The target is an excisionase family DNA binding protein from Nocardiopsaceae.

Target sequence: MSPQAASVSDPNELLKVSEVCRELRISRSTWDRMVRLNEAPRMKRMGGKRGEIRVRRRWLDEWLENNAG

Starting nanobody, numbered sequentially along the chain: EVQLVESGGGLVQPGGSLRLSCAASGFTFDEYLMSWVRQAPGKGLEWVATILAVLGRTYYVDSVKGRFTISRDNAKKSLYLQMNSLRAEDTAVYYCARGDWRYSPWTGKFYFDHRGQGTLVTVSS

This is the structural model for those sequences.
Amino acid sequence: MSPQAASVSDPNELLKVSEVCRELRISRSTWDRMVRLNEAPRMKRMGGKRGEIRVRRRWLDEWLENNAG
Amino acid sequence: EVQLVESGGGLVQPGGSLRLSCAASGFTFDEYLMSWVRQAPGKGLEWVATILAVLGRTYYVDSVKGRFTISRDNAKKSLYLQMNSLRAEDTAVYYCARGDWRYSPWTGKFYFDHRGQGTLVTVSS
């Protein structure tokens, strides 16, 4: 991997659930409760039904700012 | 049967304060986001404030920000609205409303599947 001058944060960066939980300082069980109750940030399941859950940086940032839409 | 019973309304002068309460029964209170909505005489329903179930994040319509505070006590299955700096435009019947779990709060709207009978708040000189 060559060094790149533009190694910057990407608002479209995809975060794992574990990374989101760490940033929010919540347990996975709290995350699962948020998902069940439809209160979690927007998320995307990669590769259909069997894929891992990912959250775009922008979606997490919007969620943190109390933006409802 | 879901029941929501509001109380605490009354007549108050502009600049005054009131605290509304809502007693909930018949459902697992701590699993639902809860809201206050209001209806001024001859007008439609207006969303006022929402508090989420899990992390307790709060949201307010712009006209009440800084004056109203929504809160909940899950052990008492109760929802509250502290209203300060009341204005004549706040005159309305205030309803406690239970969030509809089928809709994400991030869509720009809050949806409700039950509400109580309301409590009247009149702000007048």

All structures and changes in binding described here are computed predictions, and none has been measured.

## Variant 1: T107->S

T107 lies in the binder's CDR3 loop and makes no lasting contact with the target. With serine in its place, the variant ranks level with its parent, the starting design.

S107 does not engage the target either. The mutation keeps the hydroxyl and removes a methyl group that apparently contributes little to the interface. Only a variant that ranks higher becomes the next parent, so T107 stays.

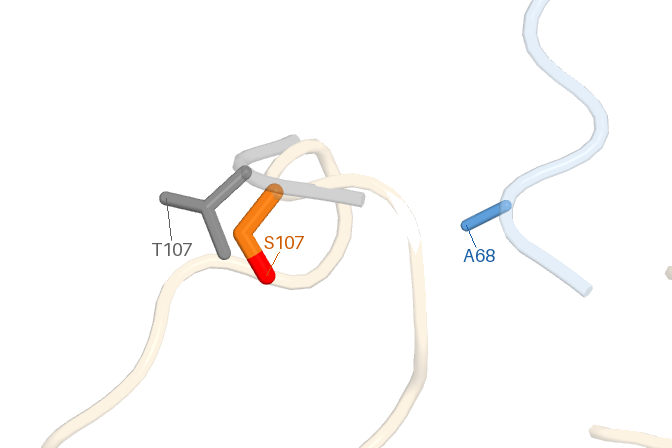
T107->S is shown with target A68, with the old side chain in gray, the new one in orange and the target in blue. Here and below, any dashes link polar atoms that lie close in one sampled model; the text counts only contacts that most of the models share.

## Variant 2: L52->R

In CDR2, the binder's L52 rests against target E39. Arginine puts a positive charge beside this acidic residue, and the variant ranks lower.

The complex has no reliable predicted arrangement, so the new contacts are unknown. The long, flexible side chain may fit poorly where leucine sat, since opposite charges help only when geometry lets them pair. L52 is retained.

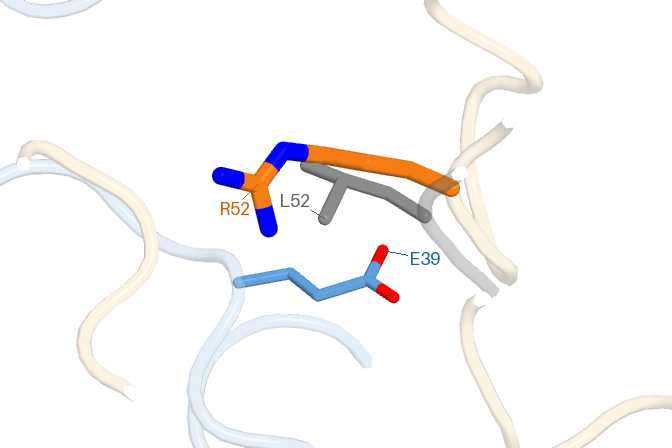
L52->R is shown with target E39.

## Variant 3: A53->Y

The next CDR2 residue, A53, forms a hydrogen bond to target E39 through its backbone. Replacing it with tyrosine gives a variant that ranks far lower.

This binder cannot be placed on the target with confidence. A backbone bond holds the main chain close to its partner, and a likely explanation is that there is room here for a methyl group but not for an aromatic ring. The parent keeps A53.

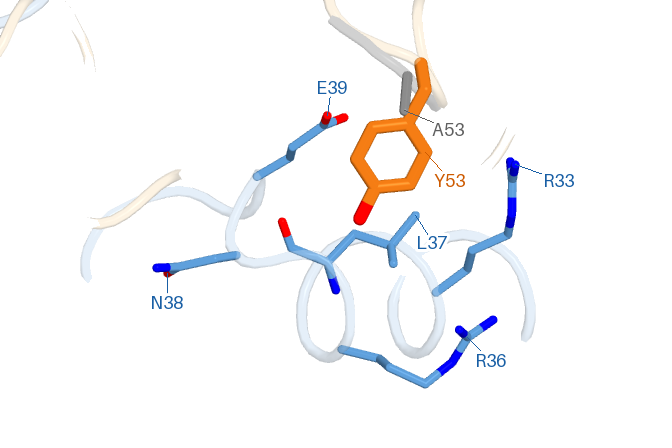
A53->Y is shown with the variant laid onto the parent's pose, among target R33, R36, L37, N38 and E39.

## Variant 4: E31->Y

The binder's E31, in CDR1, forms a salt bridge with target R36. When it becomes tyrosine, the design ranks lower.

No dependable binding geometry emerges. Tyrosine cannot make the salt bridge, and a bulky neutral ring probably suits the neighborhood of target R33 and R36 less well than a carboxylate does. E31 remains.

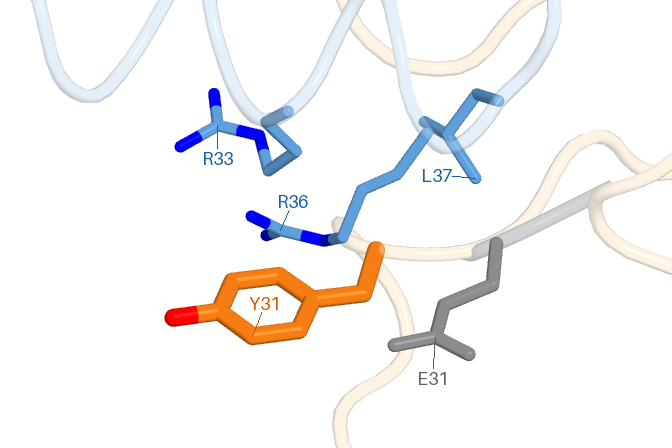
E31->Y is shown with target R33, R36 and L37.

## Variant 5: L52->H

This mutation returns to L52, the CDR2 leucine lying against target E39, and substitutes histidine. The ranking is essentially unchanged.

H52 packs against E39 as leucine did. Elsewhere, binder E31 gains a salt bridge to target R33 and binder L33 meets target E39, while binder R57 loses target L64 and binder W106 loses target W63. Histidine is close to leucine in size, which suggests that fit matters more here than hydrophobicity. The mutation is not carried forward.

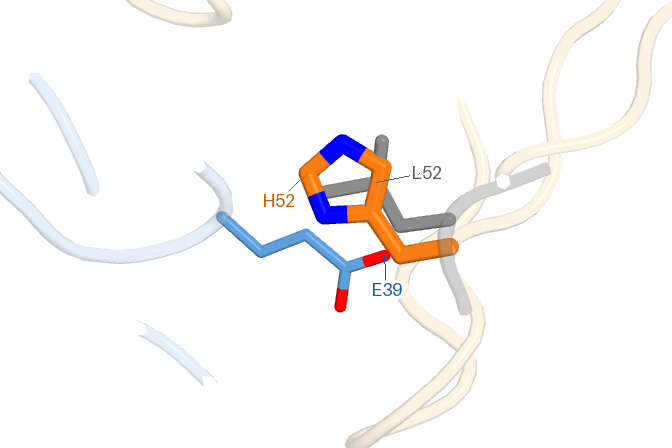
L52->H is shown with target E39.

## Variant 6: S104->P

S104, in CDR3, only grazes target N38. The proline variant ranks higher and becomes the parent.

P104 packs against N38, binder W106 now reaches the same residue, and binder E31 gains a salt bridge with target R33. Proline offers a small nonpolar ring and restricts rotation of the backbone. It may therefore help both by direct contact and by holding CDR3 in a shape that matches the target loop around N38.

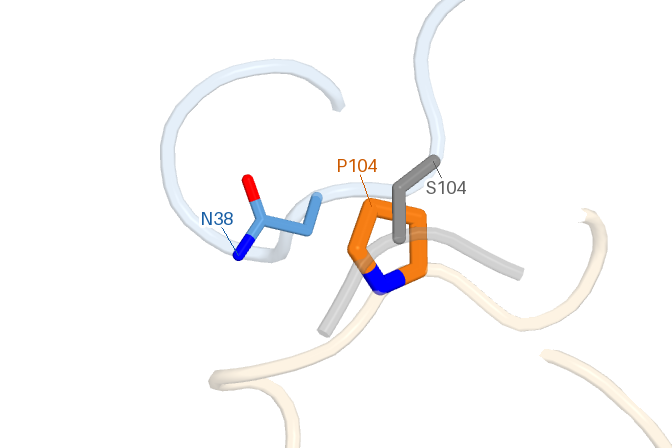
S104->P is shown with target N38.

## Variant 7: R57->I

In the new parent, R57 of CDR2 lies against target W63 and N67 and donates a hydrogen bond to the W63 backbone. With isoleucine here, the variant ranks neither higher nor lower.

I57 keeps the packing on W63, and binder Y59 now supplies a hydrogen bond to that residue's backbone. Binder E31 trades its salt bridge with target R33 for packing on target L37, among other shifts. The gains and losses appear to balance, and R57 stays in the parent.

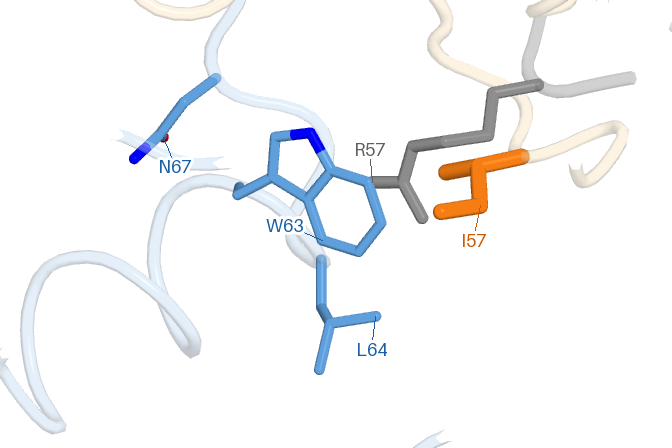
R57->I is shown with target W63, L64 and N67.

## Variant 8: W106->I

The large ring system of W106, in CDR3, touches target N38, E39 and W63. Reducing it to isoleucine leaves the rank about where it was.

I106 has no persistent contact with the target. The salt bridge from binder E31 to target R33 also disappears, as does the packing of binder Y59 on target N67. The tryptophan's contacts seem to be worth less than their extent suggests, but removing them brings no advantage, so W106 is kept.

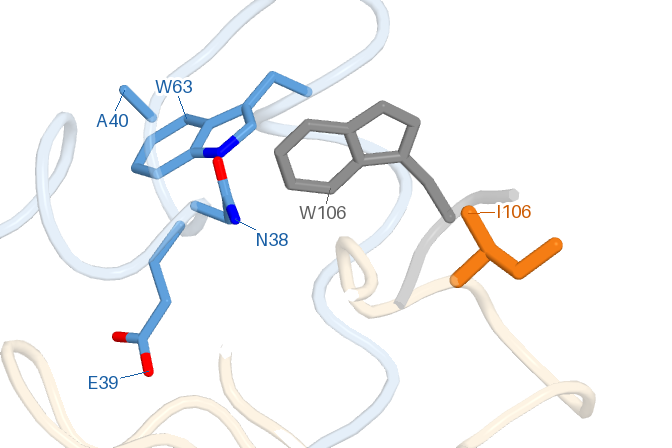
W106->I is shown with target N38, E39, A40 and W63.

## Variant 9: L55->Y

L55, in CDR2, makes a hydrophobic contact with M34 on a target helix. The tyrosine variant ranks far lower than the parent.

Its position on the target is too uncertain for contacts to be assigned. Leucine suits the largely nonpolar surface around target I26, M34 and W63. Tyrosine is longer and rigidly flat, and it may either crowd this patch or bury its hydroxyl without a partner. L55 is retained.

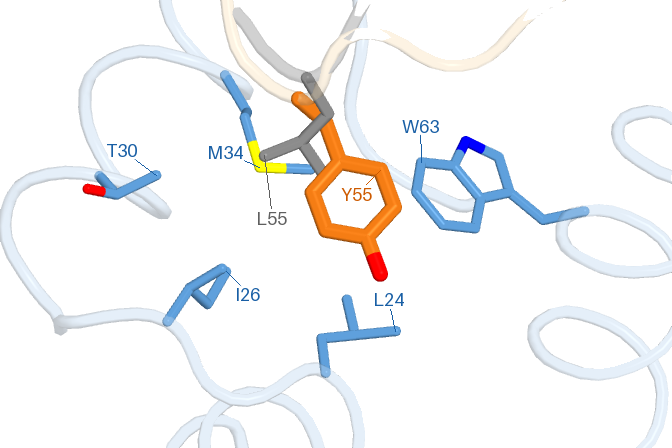
L55->Y is shown with target L24, I26, T30, M34 and W63.

## Variant 10: W106->E

Here the binder's W106, which contacts target N38, E39 and W63, is exchanged for negatively charged glutamate. Variant and parent rank about equally.

E106 finds no stable partner, and binder Y59 again loses its contact with target N67. Since both a branched hydrocarbon and an acid can replace the tryptophan, position 106 probably contributes little to predicted binding in this parent, which continues unchanged.

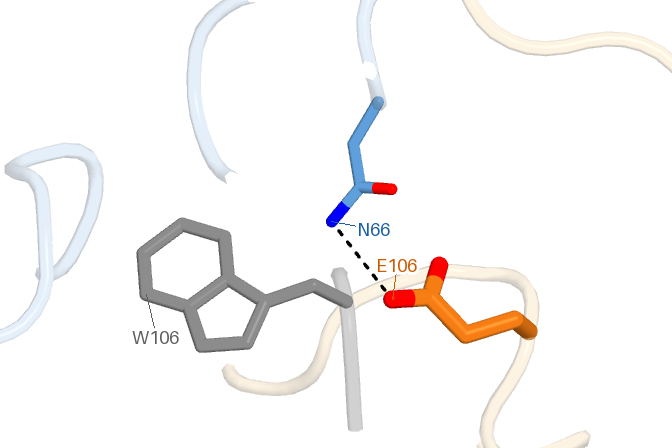
W106->E is shown with the parent laid onto the variant's pose, together with target N66.

## Variant 11: W101->R

W101, in CDR3, engages the target through a hydrogen bond from its own backbone to N38. With arginine at this position the design ranks higher, and the mutation is carried forward.

R101 preserves the backbone bond and adds packing against target L37. Binder E31 also meets L37, binder W106 reaches target P41, and binder Y59 takes over from R57 in bonding to the backbone of target W63. The contacts from E31 to target R33 and from Y59 to target N67 are lost. The benefit could come from the new packing, or from replacing a bulky ring that had no steady partner with a polar side chain better suited to water.

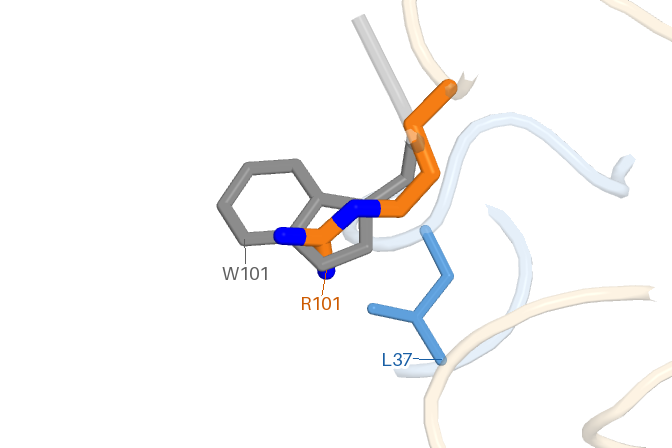
W101->R is shown with target L37.

## Variant 12: R101->N

The binder's R101, with its side chain on target L37 and its backbone bonded to N38, is now shortened to asparagine. The result ranks on a par with the parent.

N101 keeps the backbone bond but gives up the L37 contact, while several contacts in CDR1 and CDR2 rearrange. Neither the positive charge nor the packing on L37 therefore seems essential. Arginine and asparagine are both polar and lack tryptophan's ring, which may be the better explanation of the previous gain. R101 stays.

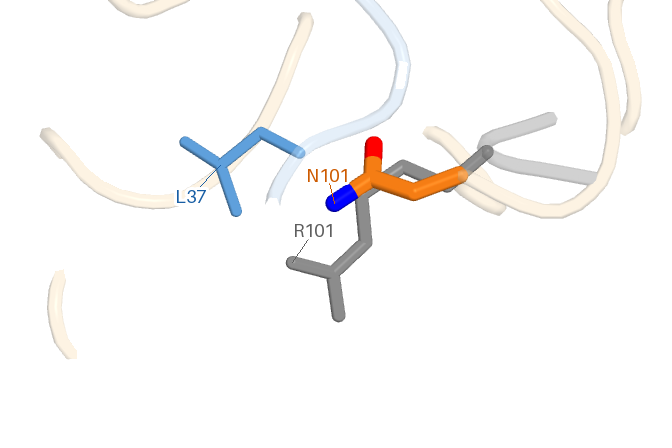
R101->N is shown with target L37.

## Variant 13: A53->K

Lysine replaces A53, the CDR2 residue whose backbone bonds to target E39. This variant ranks far lower.

The prediction does not settle on a trustworthy complex. Lysine and tyrosine differ greatly in chemistry, yet both are costly here, which points to their size as the likely cause. Any attraction between lysine and E39 evidently fails to compensate, and A53 is kept.

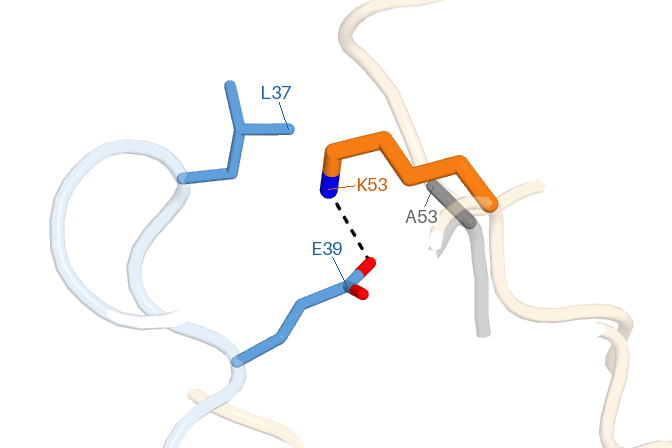
A53->K is shown with target L37 and E39.

## Variant 14: Y103->L

Y103, in CDR3, makes only glancing contact with target N38. Changing it to leucine has no appreciable effect on the ranking.

L103 brushes N38 just as lightly, and binder W106 loses its contact with target W63. A side chain so weakly engaged probably has little to gain or lose from this exchange. The parent retains Y103.

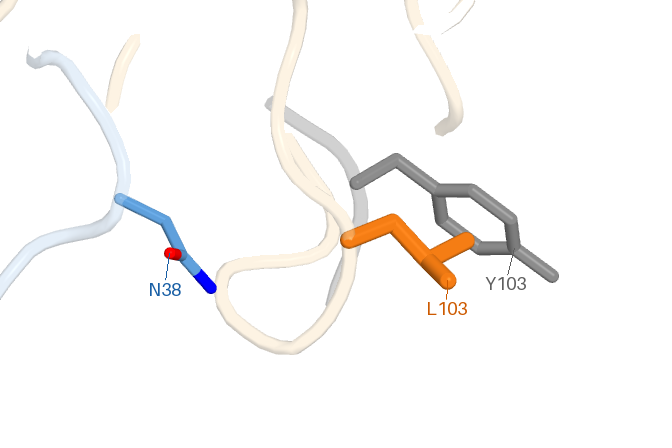
Y103->L is shown with target N38.

## Variant 15: R57->I

The mutation of variant 7 is repeated in a parent that now carries R101. In this setting, binder R57 packs against target W63 and L64 and forms a hydrogen bond to the L64 backbone. The isoleucine variant ranks higher and becomes the parent.

I57 contacts only W63. Binder D30 gains a salt bridge with target R33, while binder L55 loses contact with W63. A compact hydrophobic side chain is a reasonable partner for an indole ring, but it made the same contact earlier without benefit. The two parents differ only at position 101, so the effect appears to depend on that residue. One possibility is that arginine at 57 has less to offer once Y59 has taken over its bond to the W63 backbone.

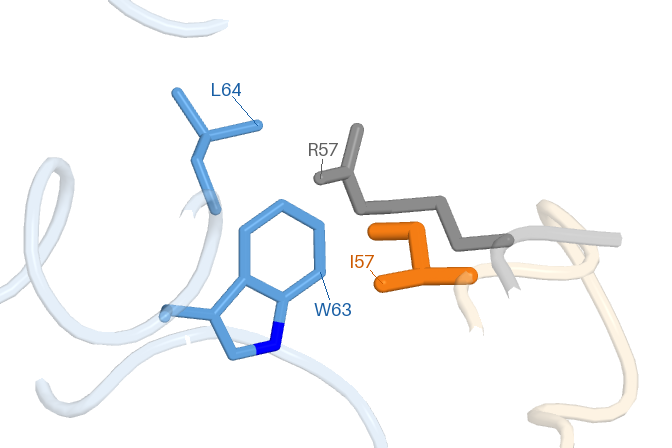
R57->I is shown with target W63 and L64.

## Variant 16: P105->V

P105, in CDR3, sits against target E39. Substituting valine produces a design that ranks higher, and the mutation is kept.

V105 still packs on E39 and adds a main-chain hydrogen bond with the backbone of target N38. The salt bridge from binder D30 to target R33 is lost, along with the bond from binder W106 to the backbone of target A40. Proline has no amide hydrogen to donate, whereas valine has one and still offers a compact nonpolar side chain. This difference plausibly allows the two loops to pair more closely.

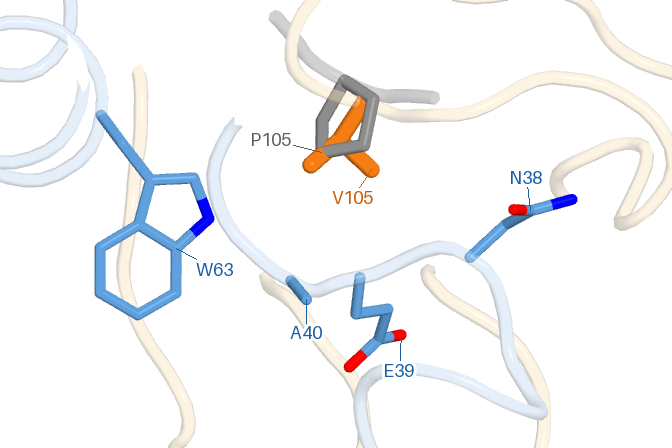
P105->V is shown with target N38, E39, A40 and W63.

## The resulting design

Variant 16 is the best design overall. It carries R57->I + W101->R + S104->P + P105->V, ranks far higher than the starting nanobody, and has a confidently predicted interface.

Final sequence: EVQLVESGGGLVQPGGSLRLSCAASGFTFDEYLMSWVRQAPGKGLEWVATILAVLGITYYVDSVKGRFTISRDNAKKSLYLQMNSLRAEDTAVYYCARGDRRYPVWTGKFYFDHRGQGTLVTVSS

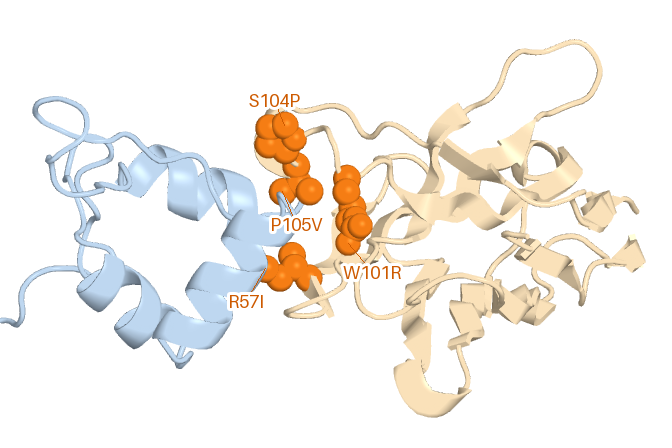
The final complex is shown with the target in pale blue, the binder in pale orange and the side chains that differ from the start as orange spheres.

## What the target wants from a binder

The predictions favor a binder that brings its backbone close to the target loop at N38 and E39. Binder A53 and V54 form backbone hydrogen bonds to E39, and R101 and V105 do so to N38. Nonpolar packing surrounds these bonds, with binder V54 on target R33 and M34, L55 on target I26 and M34, and I57 on target W63. Binder D30, Y59 and G108 add hydrogen bonds to target R33, W63 and A68, respectively.

In CDR2, the favored side chains are modest in size: leucine or histidine at 52, alanine at 53, leucine at 55 and, when R101 is present, isoleucine at 57. In CDR3, the predictions prefer a polar residue such as arginine or asparagine at 101, proline at 104, and valine with its free backbone amide at 105. In CDR1, glutamate is preferred to tyrosine at 31. Positions 103, 106 and 107 tolerate the substitutions tried.

The changes to avoid are a large residue at 53 and tyrosine at 55, which cost the most in predicted binding, followed by arginine at 52 and tyrosine at 31. Around target E39, a close fit appears to count for more than an opposing charge.